Our starting design is a minibinder of 65 residues, folded into three helices, and it has no well-defined place on its target. That target is the DNA binding domain protein of a bacterial 6-O-methylguanine DNA methyltransferase.

The target sequence is: MTFFEQVYALVARIPEGRVATYGQLAAMLGRPRGARTVGFAMRRCPEALPWQRVVRADGRIAGGQADLRRAVLAREGVPFLPDGRVDVGACRWTG

The binder starts as: SKEENREAAVRKFKYFLRLHRQGRLPAADFAALLEIMRQTAERDGDERGLRLVERFVREFRREVQ

Co-folded model of the target and the binder:
Amino acid sequence: MTFFEQVYALVARIPEGRVATYGQLAAMLGRPRGARTVGFAMRRCPEALPWQRVVRADGRIAGGQADLRRAVLAREGVPFLPDGRVDVGACRWTG
Amino acid sequence: SKEENREAAVRKFKYFLRLHRQGRLPAADFAALLEIMRQTAERDGDERGLRLVERFVREFRREVQ
């Protein structure tokens, strides 16, 4: 399997209400410095996968669809900090 | 960019549609998410994005009938 395919296989396993960070996914695949490459993989993430569950380590949601991602994660039961960031420590997927 | 945002919106709509067909996204929730997409395009002044969301809404309405 290619690295991108391995990323997508992990993304498919992230439970509703949980999140994984880009660095977490990279480390799980044996590339602890590969967070940027995971980011590239996520740009091409198949539409059927729960792409919204992959977040930055600091919990920030940015970009043109930030409101949508926030709403989807909230619907899934993901907790947020008062400043609008995902509370990664409270909902990080443990693998 | 606006084009990148529209491409992402297409992928997100397809994801929501799949969830809805699986019984995992109620019609009311799907409609609310589409409204967020519309508001984002409107706030950004993205007329092509607004037309894209109008297509999503029509497709959604056909699906829930």
């Amino acid at each position: 399997m290619t690295f991108f395919e391995q990323v997508y296989a992990l993304v498919a396993r992230i439970p509703e209400g949980r999140v994984a960070t880009y660095g977490q996914l990279a480390a799980m695949l044996g590339r602890p410095r590969g967070a940027r490459t995971v980011g590239f993989a996520m740009r091409r993430c198949p539409e059927a996968l729960p792409w919204q569950r992959v977040v930055r380590a600091d919990g920030r949601i940015a970009g043109g669809q930030a409101d949508l991602r926030r709403a989807v994660l909230a619907r899934e039961g993901v907790p947020f900090l008062p400043d609008g960031r995902v509370d990664v420590g409270a909902c990080r997927w443990t693998g | 960019s606006k084009e990148e945002n529209r491409e992402a919106a297409v992928r997100k709509f397809k994801y929501f549609l799949r969830l809805h067909r699986q019984g995992r996204l109620p019609a009311a929730d799907f409609a609310a998410l589409l409204e967020i997409m519309r508001q984002t395009a409107e706030r950004d002044g993205d007329e092509r994005g607004l037309r894209l969301v109008e297509r999503f809404v029509r497709e959604f309405r056909r699906e829930v009938q």

Every structure and every change in binding here is computed, reflecting how a model judges each variant's interface, and nothing is measured. Each variant is built on, and compared with, the best design so far, which I call the working design.

We begin with N to Y at position 5, in the binder's first helix, and the variant ranks worse. A small polar amide becomes a large aromatic ring, but the binder is not reliably placed with either, so I have no contacts to explain the result.

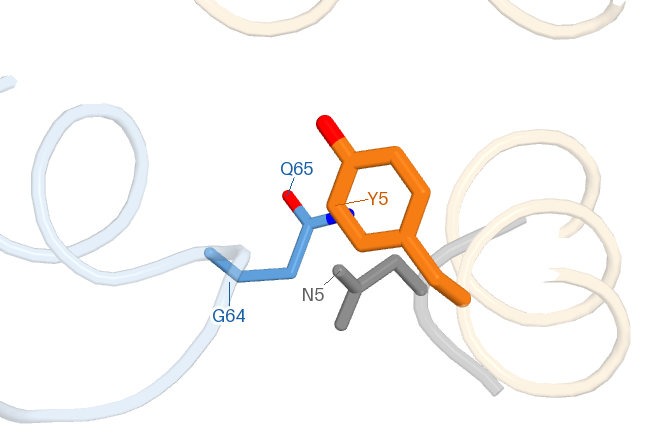
N to Y at binder position 5 near target G64 and Q65, with the old side chain in gray, the new one in orange and target residues in blue. Here and below, any dashes link polar atoms that lie close in one sampled model; some don't hold up in repeat predictions, and the text doesn't count them.

Further along that helix, Y to R at position 15 is predicted to impair binding. It trades a flat ring for a flexible, positively charged chain, and the binder's position remains uncertain.

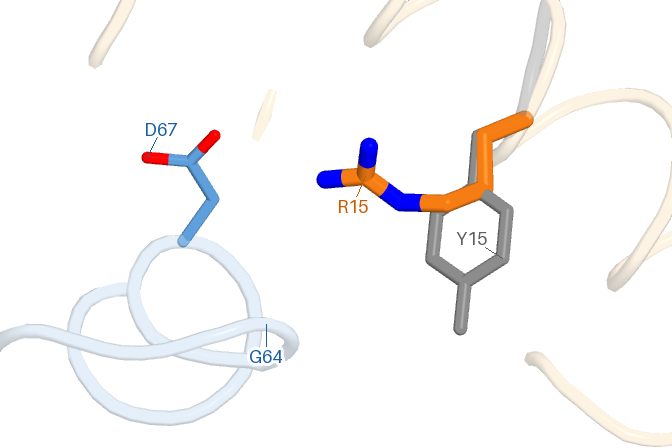
Y to R at position 15 with target G64 and D67, the old binder overlaid on the new pose.

Next come A to R at position 8, in the first helix, and R to G at position 24, in the loop after it. Predicted binding is reduced. One site gains bulk and charge while the other loses both, and without a settled interface we cannot tell which matters.

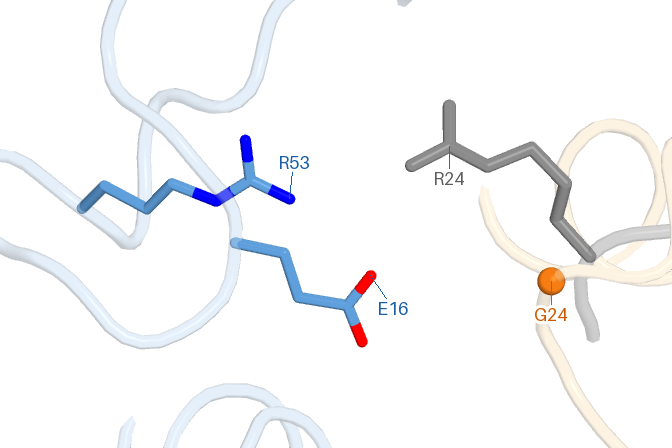
R to G at position 24, with target E16 and R53.

Back at position 5, N to K gives a predicted loss. The long, positive lysine does not give the binder a definite site, and contacts offer no explanation.

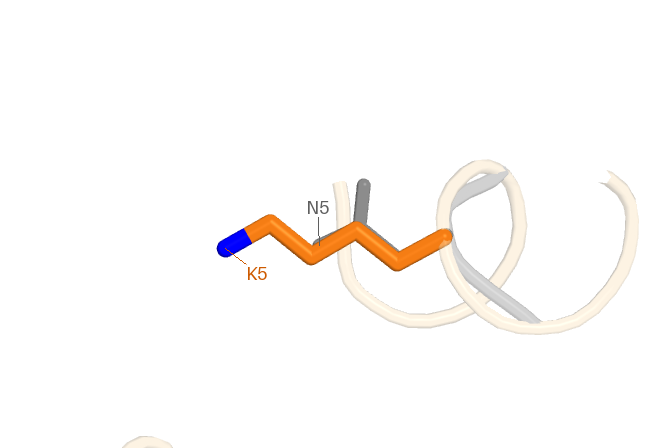
N to K at position 5, the old binder overlaid on the new pose, with no target residue near enough to draw.

In the second helix, D to Y at position 29 with I to K at position 36 ranks worse. An acid becomes aromatic and a hydrophobic side chain becomes charged, with no dependable docking before or after.

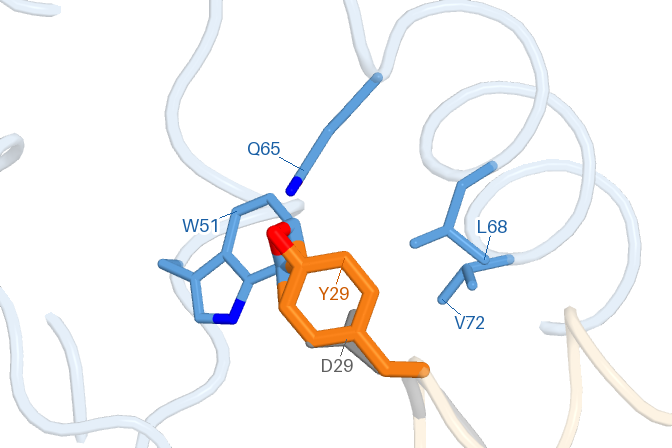
D to Y at position 29 with target W51, Q65, L68 and V72, the old binder overlaid on the new pose.

With N to S at position 5, predicted affinity decreases. So a smaller polar residue also falls short of asparagine, as the two larger ones do, though the unsettled pose hides the reason.

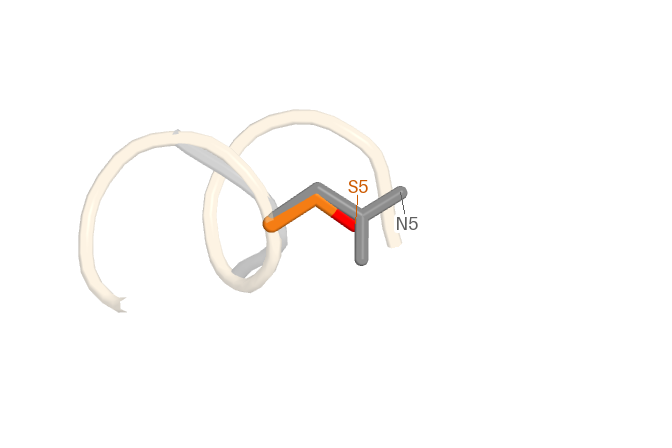
N to S at position 5, the old binder overlaid on the new pose, with no target residue in range.

F to H at position 16, in the first helix, reduces predicted binding. The ring becomes smaller and more polar, and again there is no trustworthy interface to inspect.

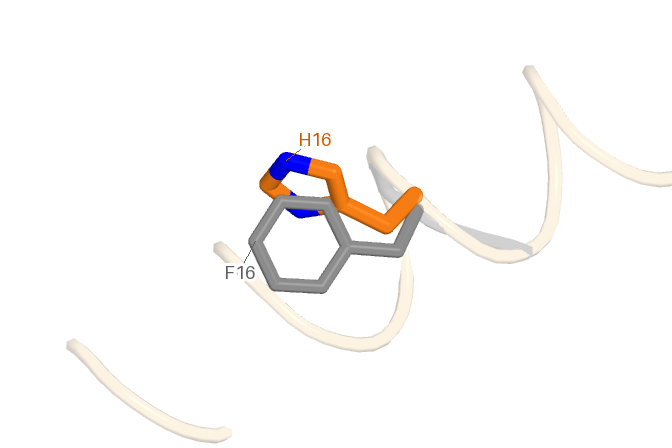
F to H at position 16, the old binder overlaid on the new pose, with no target residue close by.

Now take R to H at position 18, in the first helix, with L to Y at position 33, in the second. Predicted binding is improved, and the binder settles into a defined pose. Its H18 rests against A48 in a target loop, while its Y33 lies over L68, A71 and V72 on a target helix. A broad ring plausibly covers that hydrophobic patch better than leucine can, but the replacements arrive together, so neither gets sole credit. Both enter the working design.

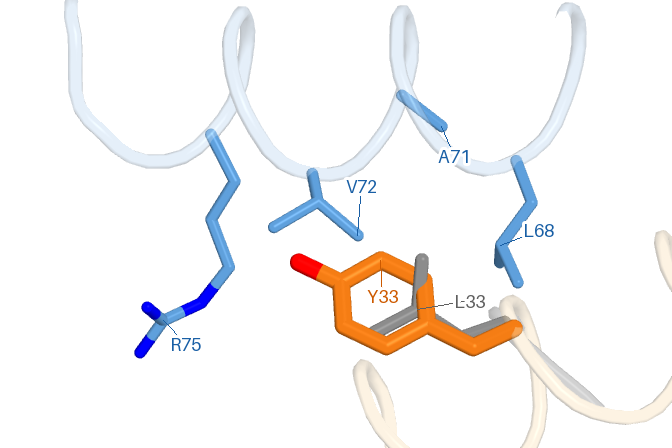
L to Y at position 33, with target L68, A71, V72 and R75.

D to S at position 29 brings a large predicted loss. In the working design, the binder's D29 lies against target R75 and forms a salt bridge with it. Serine is shorter and uncharged, and with it the pose becomes uncertain, which suggests that this charge pair helps anchor the second helix.

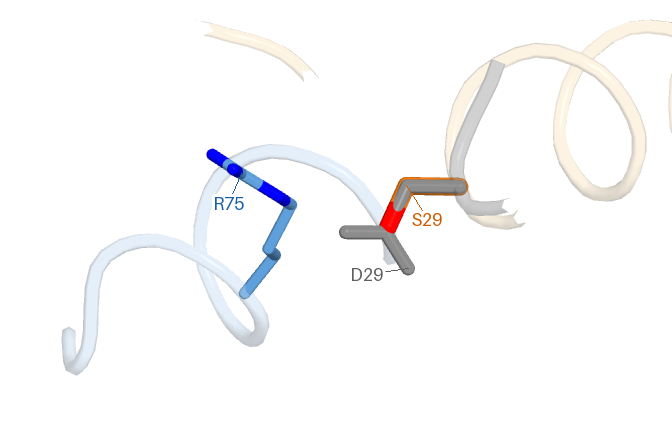
D to S at position 29 with target R75, the variant overlaid on the earlier design's pose.

K to G at position 14, in the first helix, brings a large predicted gain. The lysine lies against target E47 in a salt bridge, whereas glycine only grazes that residue. Elsewhere, binder N5 gains two hydrogen bonds with target Q65, one through its own backbone and one to the backbone of Q65, and binder A8 meets target G64. Perhaps the helix shifts to seat its beginning better, though the local contacts alone do not explain the gain. We carry G14 forward.

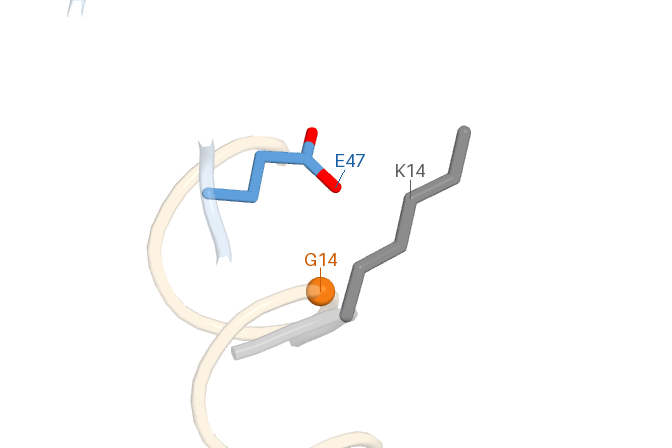
K to G at position 14, with target E47.

I to M at position 36, paired with G to L at position 49, ranks far worse. Binder I36 sits against target D67 and L68, while G49, in the third helix, has no consistent contact with the target. The variant loses its defined pose. Flexible methionine may fit less well than branched isoleucine, or leucine may crowd the binder's own fold; this pair cannot tell us.

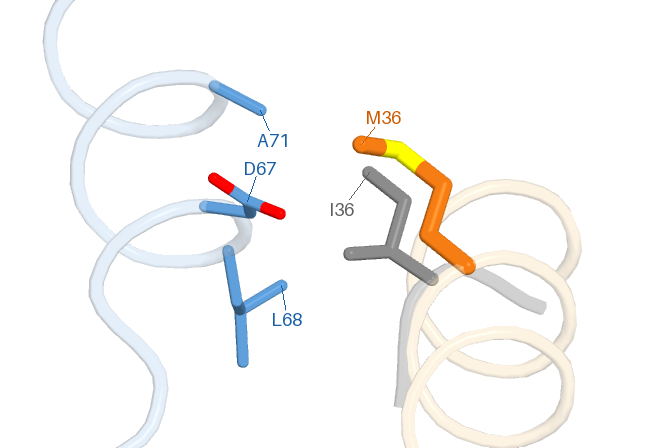
I to M at position 36 with target D67, L68 and A71, the variant overlaid on the earlier design's pose.

With R to E at position 11 and F to W at position 16, predicted affinity decreases sharply. Binder R11 hydrogen bonds to the backbone of target M42 and C45 and leans on W51, and binder F16 covers target L68 and V72. Glutamate cannot donate those hydrogen bonds, and tryptophan may be too bulky. Either could explain why the binder no longer docks reliably.

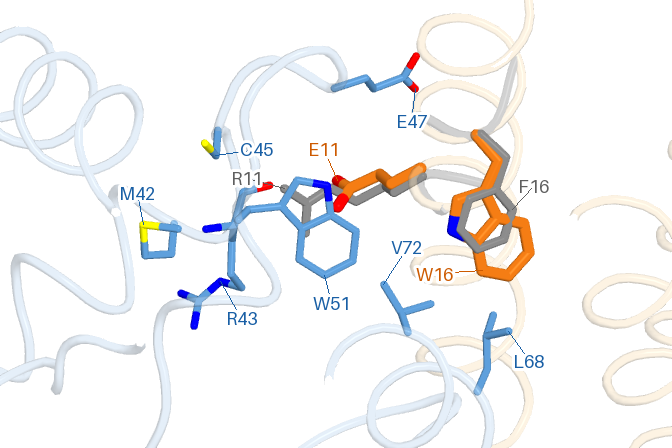
R to E at position 11 and F to W at position 16 with target M42, R43, C45, E47, W51, L68 and V72, the variant overlaid on the earlier design's pose.

K to R at position 12 and Y to W at position 33 together are predicted to impair binding greatly. Binder K12 touches target W51 and L68 and hydrogen bonds to Q52, while Y33 covers the patch around target V72. The replacements look conservative, yet the pose dissolves. Both enlarge the side chain, and one or both may have the wrong shape for its space.

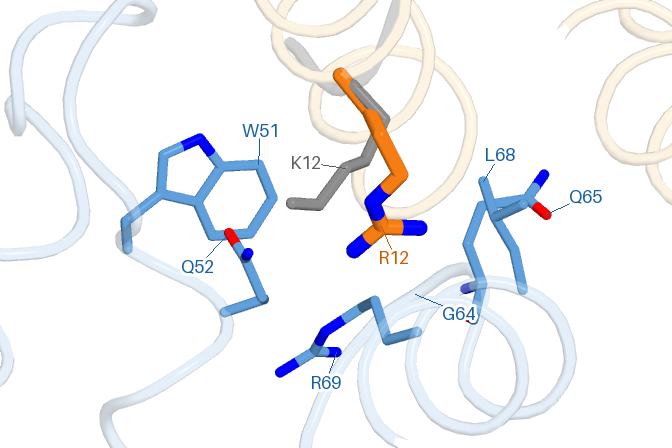
K to R at position 12 with target W51, Q52, G64, Q65, L68 and R69, the variant overlaid on the earlier design's pose.

V to R at position 10 with D to W at position 29 ranks much worse. Binder V10 only brushes target E47, but D29 supplies the salt bridge to target R75, and the variant has no stable placement. Given the serine result, I suspect the missing acid, although the new arginine may contribute.

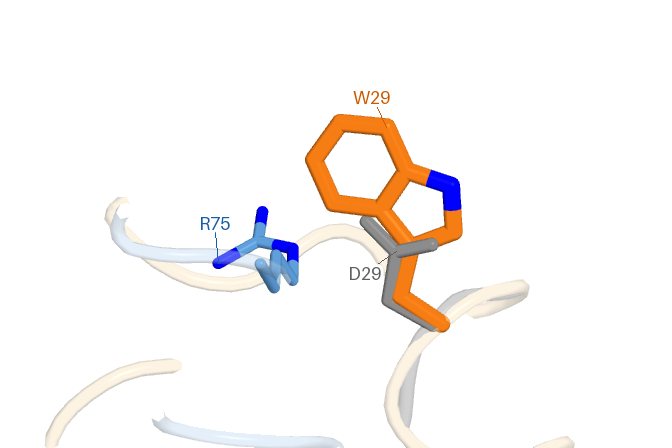
D to W at position 29 with target R75, the variant overlaid on the earlier design's pose.

Consider K to F at position 12 with G to R at position 14: predicted affinity increases. Binder F12 gives up the lysine's hydrogen bond but keeps contact with target W51, Q52 and L68, and extends to Q65, R69 and V72. Binder R14 lies against target E47, which glycine hardly reaches, while binder R11 loses its hydrogen bond to target C45. A ring filling a partly hydrophobic hollow is an appealing explanation, but its effect is not isolated. Notice, too, that a long positive residue is acceptable at position 14 in this setting, so the earlier gain need not mean that the site requires glycine. Both replacements join the working design.

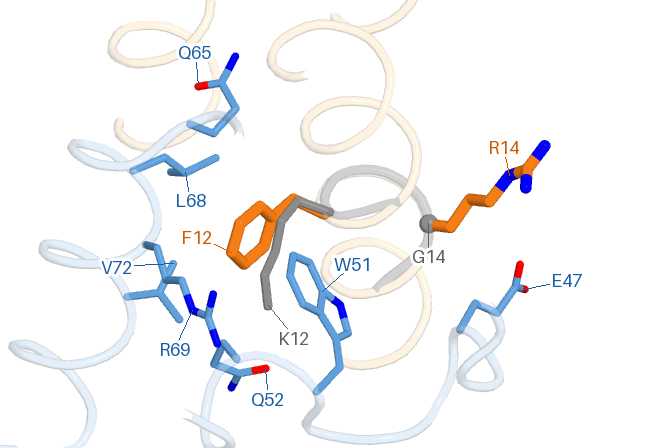
K to F at position 12 and G to R at position 14, with target E47, W51, Q52, Q65, L68, R69 and V72.

E to K at position 4 with A to S at position 8 leaves predicted binding essentially unchanged. Binder residue 4 only skims target G63 and G64, whichever charge it carries. Serine keeps alanine's contacts with target G64 and Q65 and adds a hydrogen bond to the backbone of G64, which may merely replace one with water. The working design keeps E4 and A8.

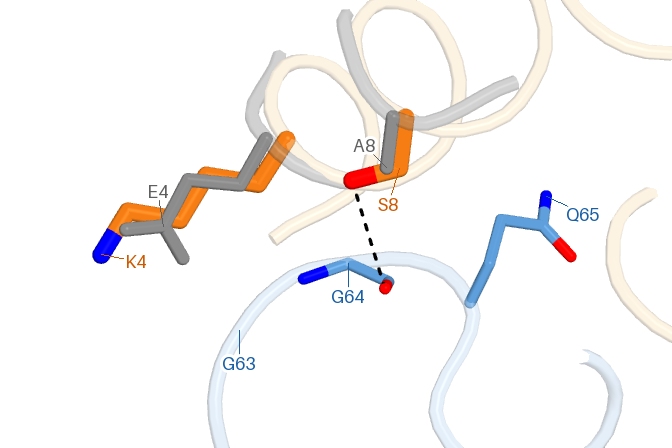
A to S at position 8 and E to K at position 4, with target G63, G64 and Q65.

A to N at position 9 with Y to I at position 33 ranks far worse. Binder N9 keeps alanine's contact with target Q65 and adds a hydrogen bond, but I33 scarcely reaches target L68 and leaves A71 and V72 behind.

The first helix also rearranges its contacts. Binder E7 gains a salt bridge with target R43, A8 meets target W51, and N5 presses against target Q65. However, the N5 backbone loses its hydrogen bond to Q65, F12 loses touch with Q65, and R11 loses its bond to target M42. The new contacts evidently do not compensate. I suspect the uncovered hydrophobic patch, though N9 may share the blame.

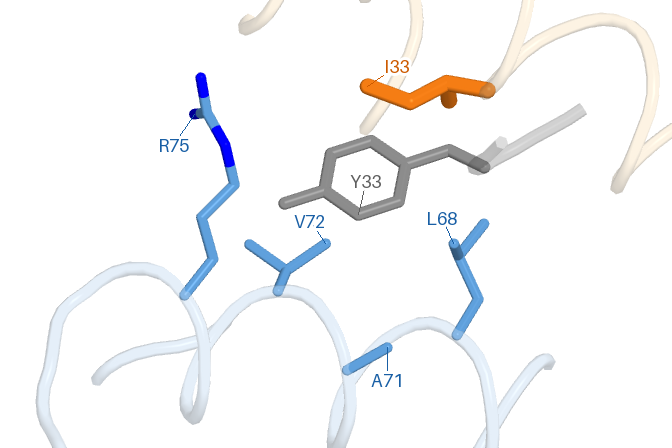
Y to I at position 33, with target L68, A71, V72 and R75.

The best design overall therefore carries K to F at position 12, K to R at position 14, R to H at position 18 and L to Y at position 33. It ranks far better than the start, and its predicted interface is well defined.

Its sequence is: SKEENREAAVRFFRYFLHLHRQGRLPAADFAAYLEIMRQTAERDGDERGLRLVERFVREFRREVQ

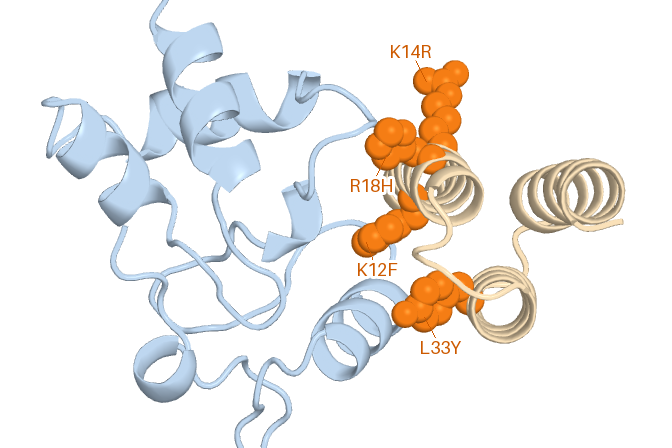
The whole final complex, with the target in pale blue, the binder in pale orange and side chains that differ from the start as orange spheres.

So what does this target want? The predictions favor a hydrophobic center built around target L68 and V72. On the binder, that means phenylalanines at 12 and 16 and tyrosine at 33, supported by I36 and M37. Binder Y15 extends the interface over target A48, L49 and P50 and hydrogen bonds to Q52, with H18 also on A48.

Around that center, they favor an acid at binder position 29 facing target R75, arginine at 11 reaching the target's M42 backbone and W51, and asparagine at 5 bonding to target Q65. Small residues at 8 and 9 fit against the target's G64 and Q65 loop. Binder R43 also pairs with target D67, though that pairing is untested, and position 14 appears in improved designs as both glycine and arginine.

Above all, the predictions argue against removing the acid at 29. They also discourage tryptophan at 16 or 33, isoleucine at 33, methionine at 36, arginine at 12 and an acid at 11, although each of those appears only alongside another replacement. And they give no reason to prize an extra hydrogen bond or salt bridge for its own sake, apart from how the whole interface fits.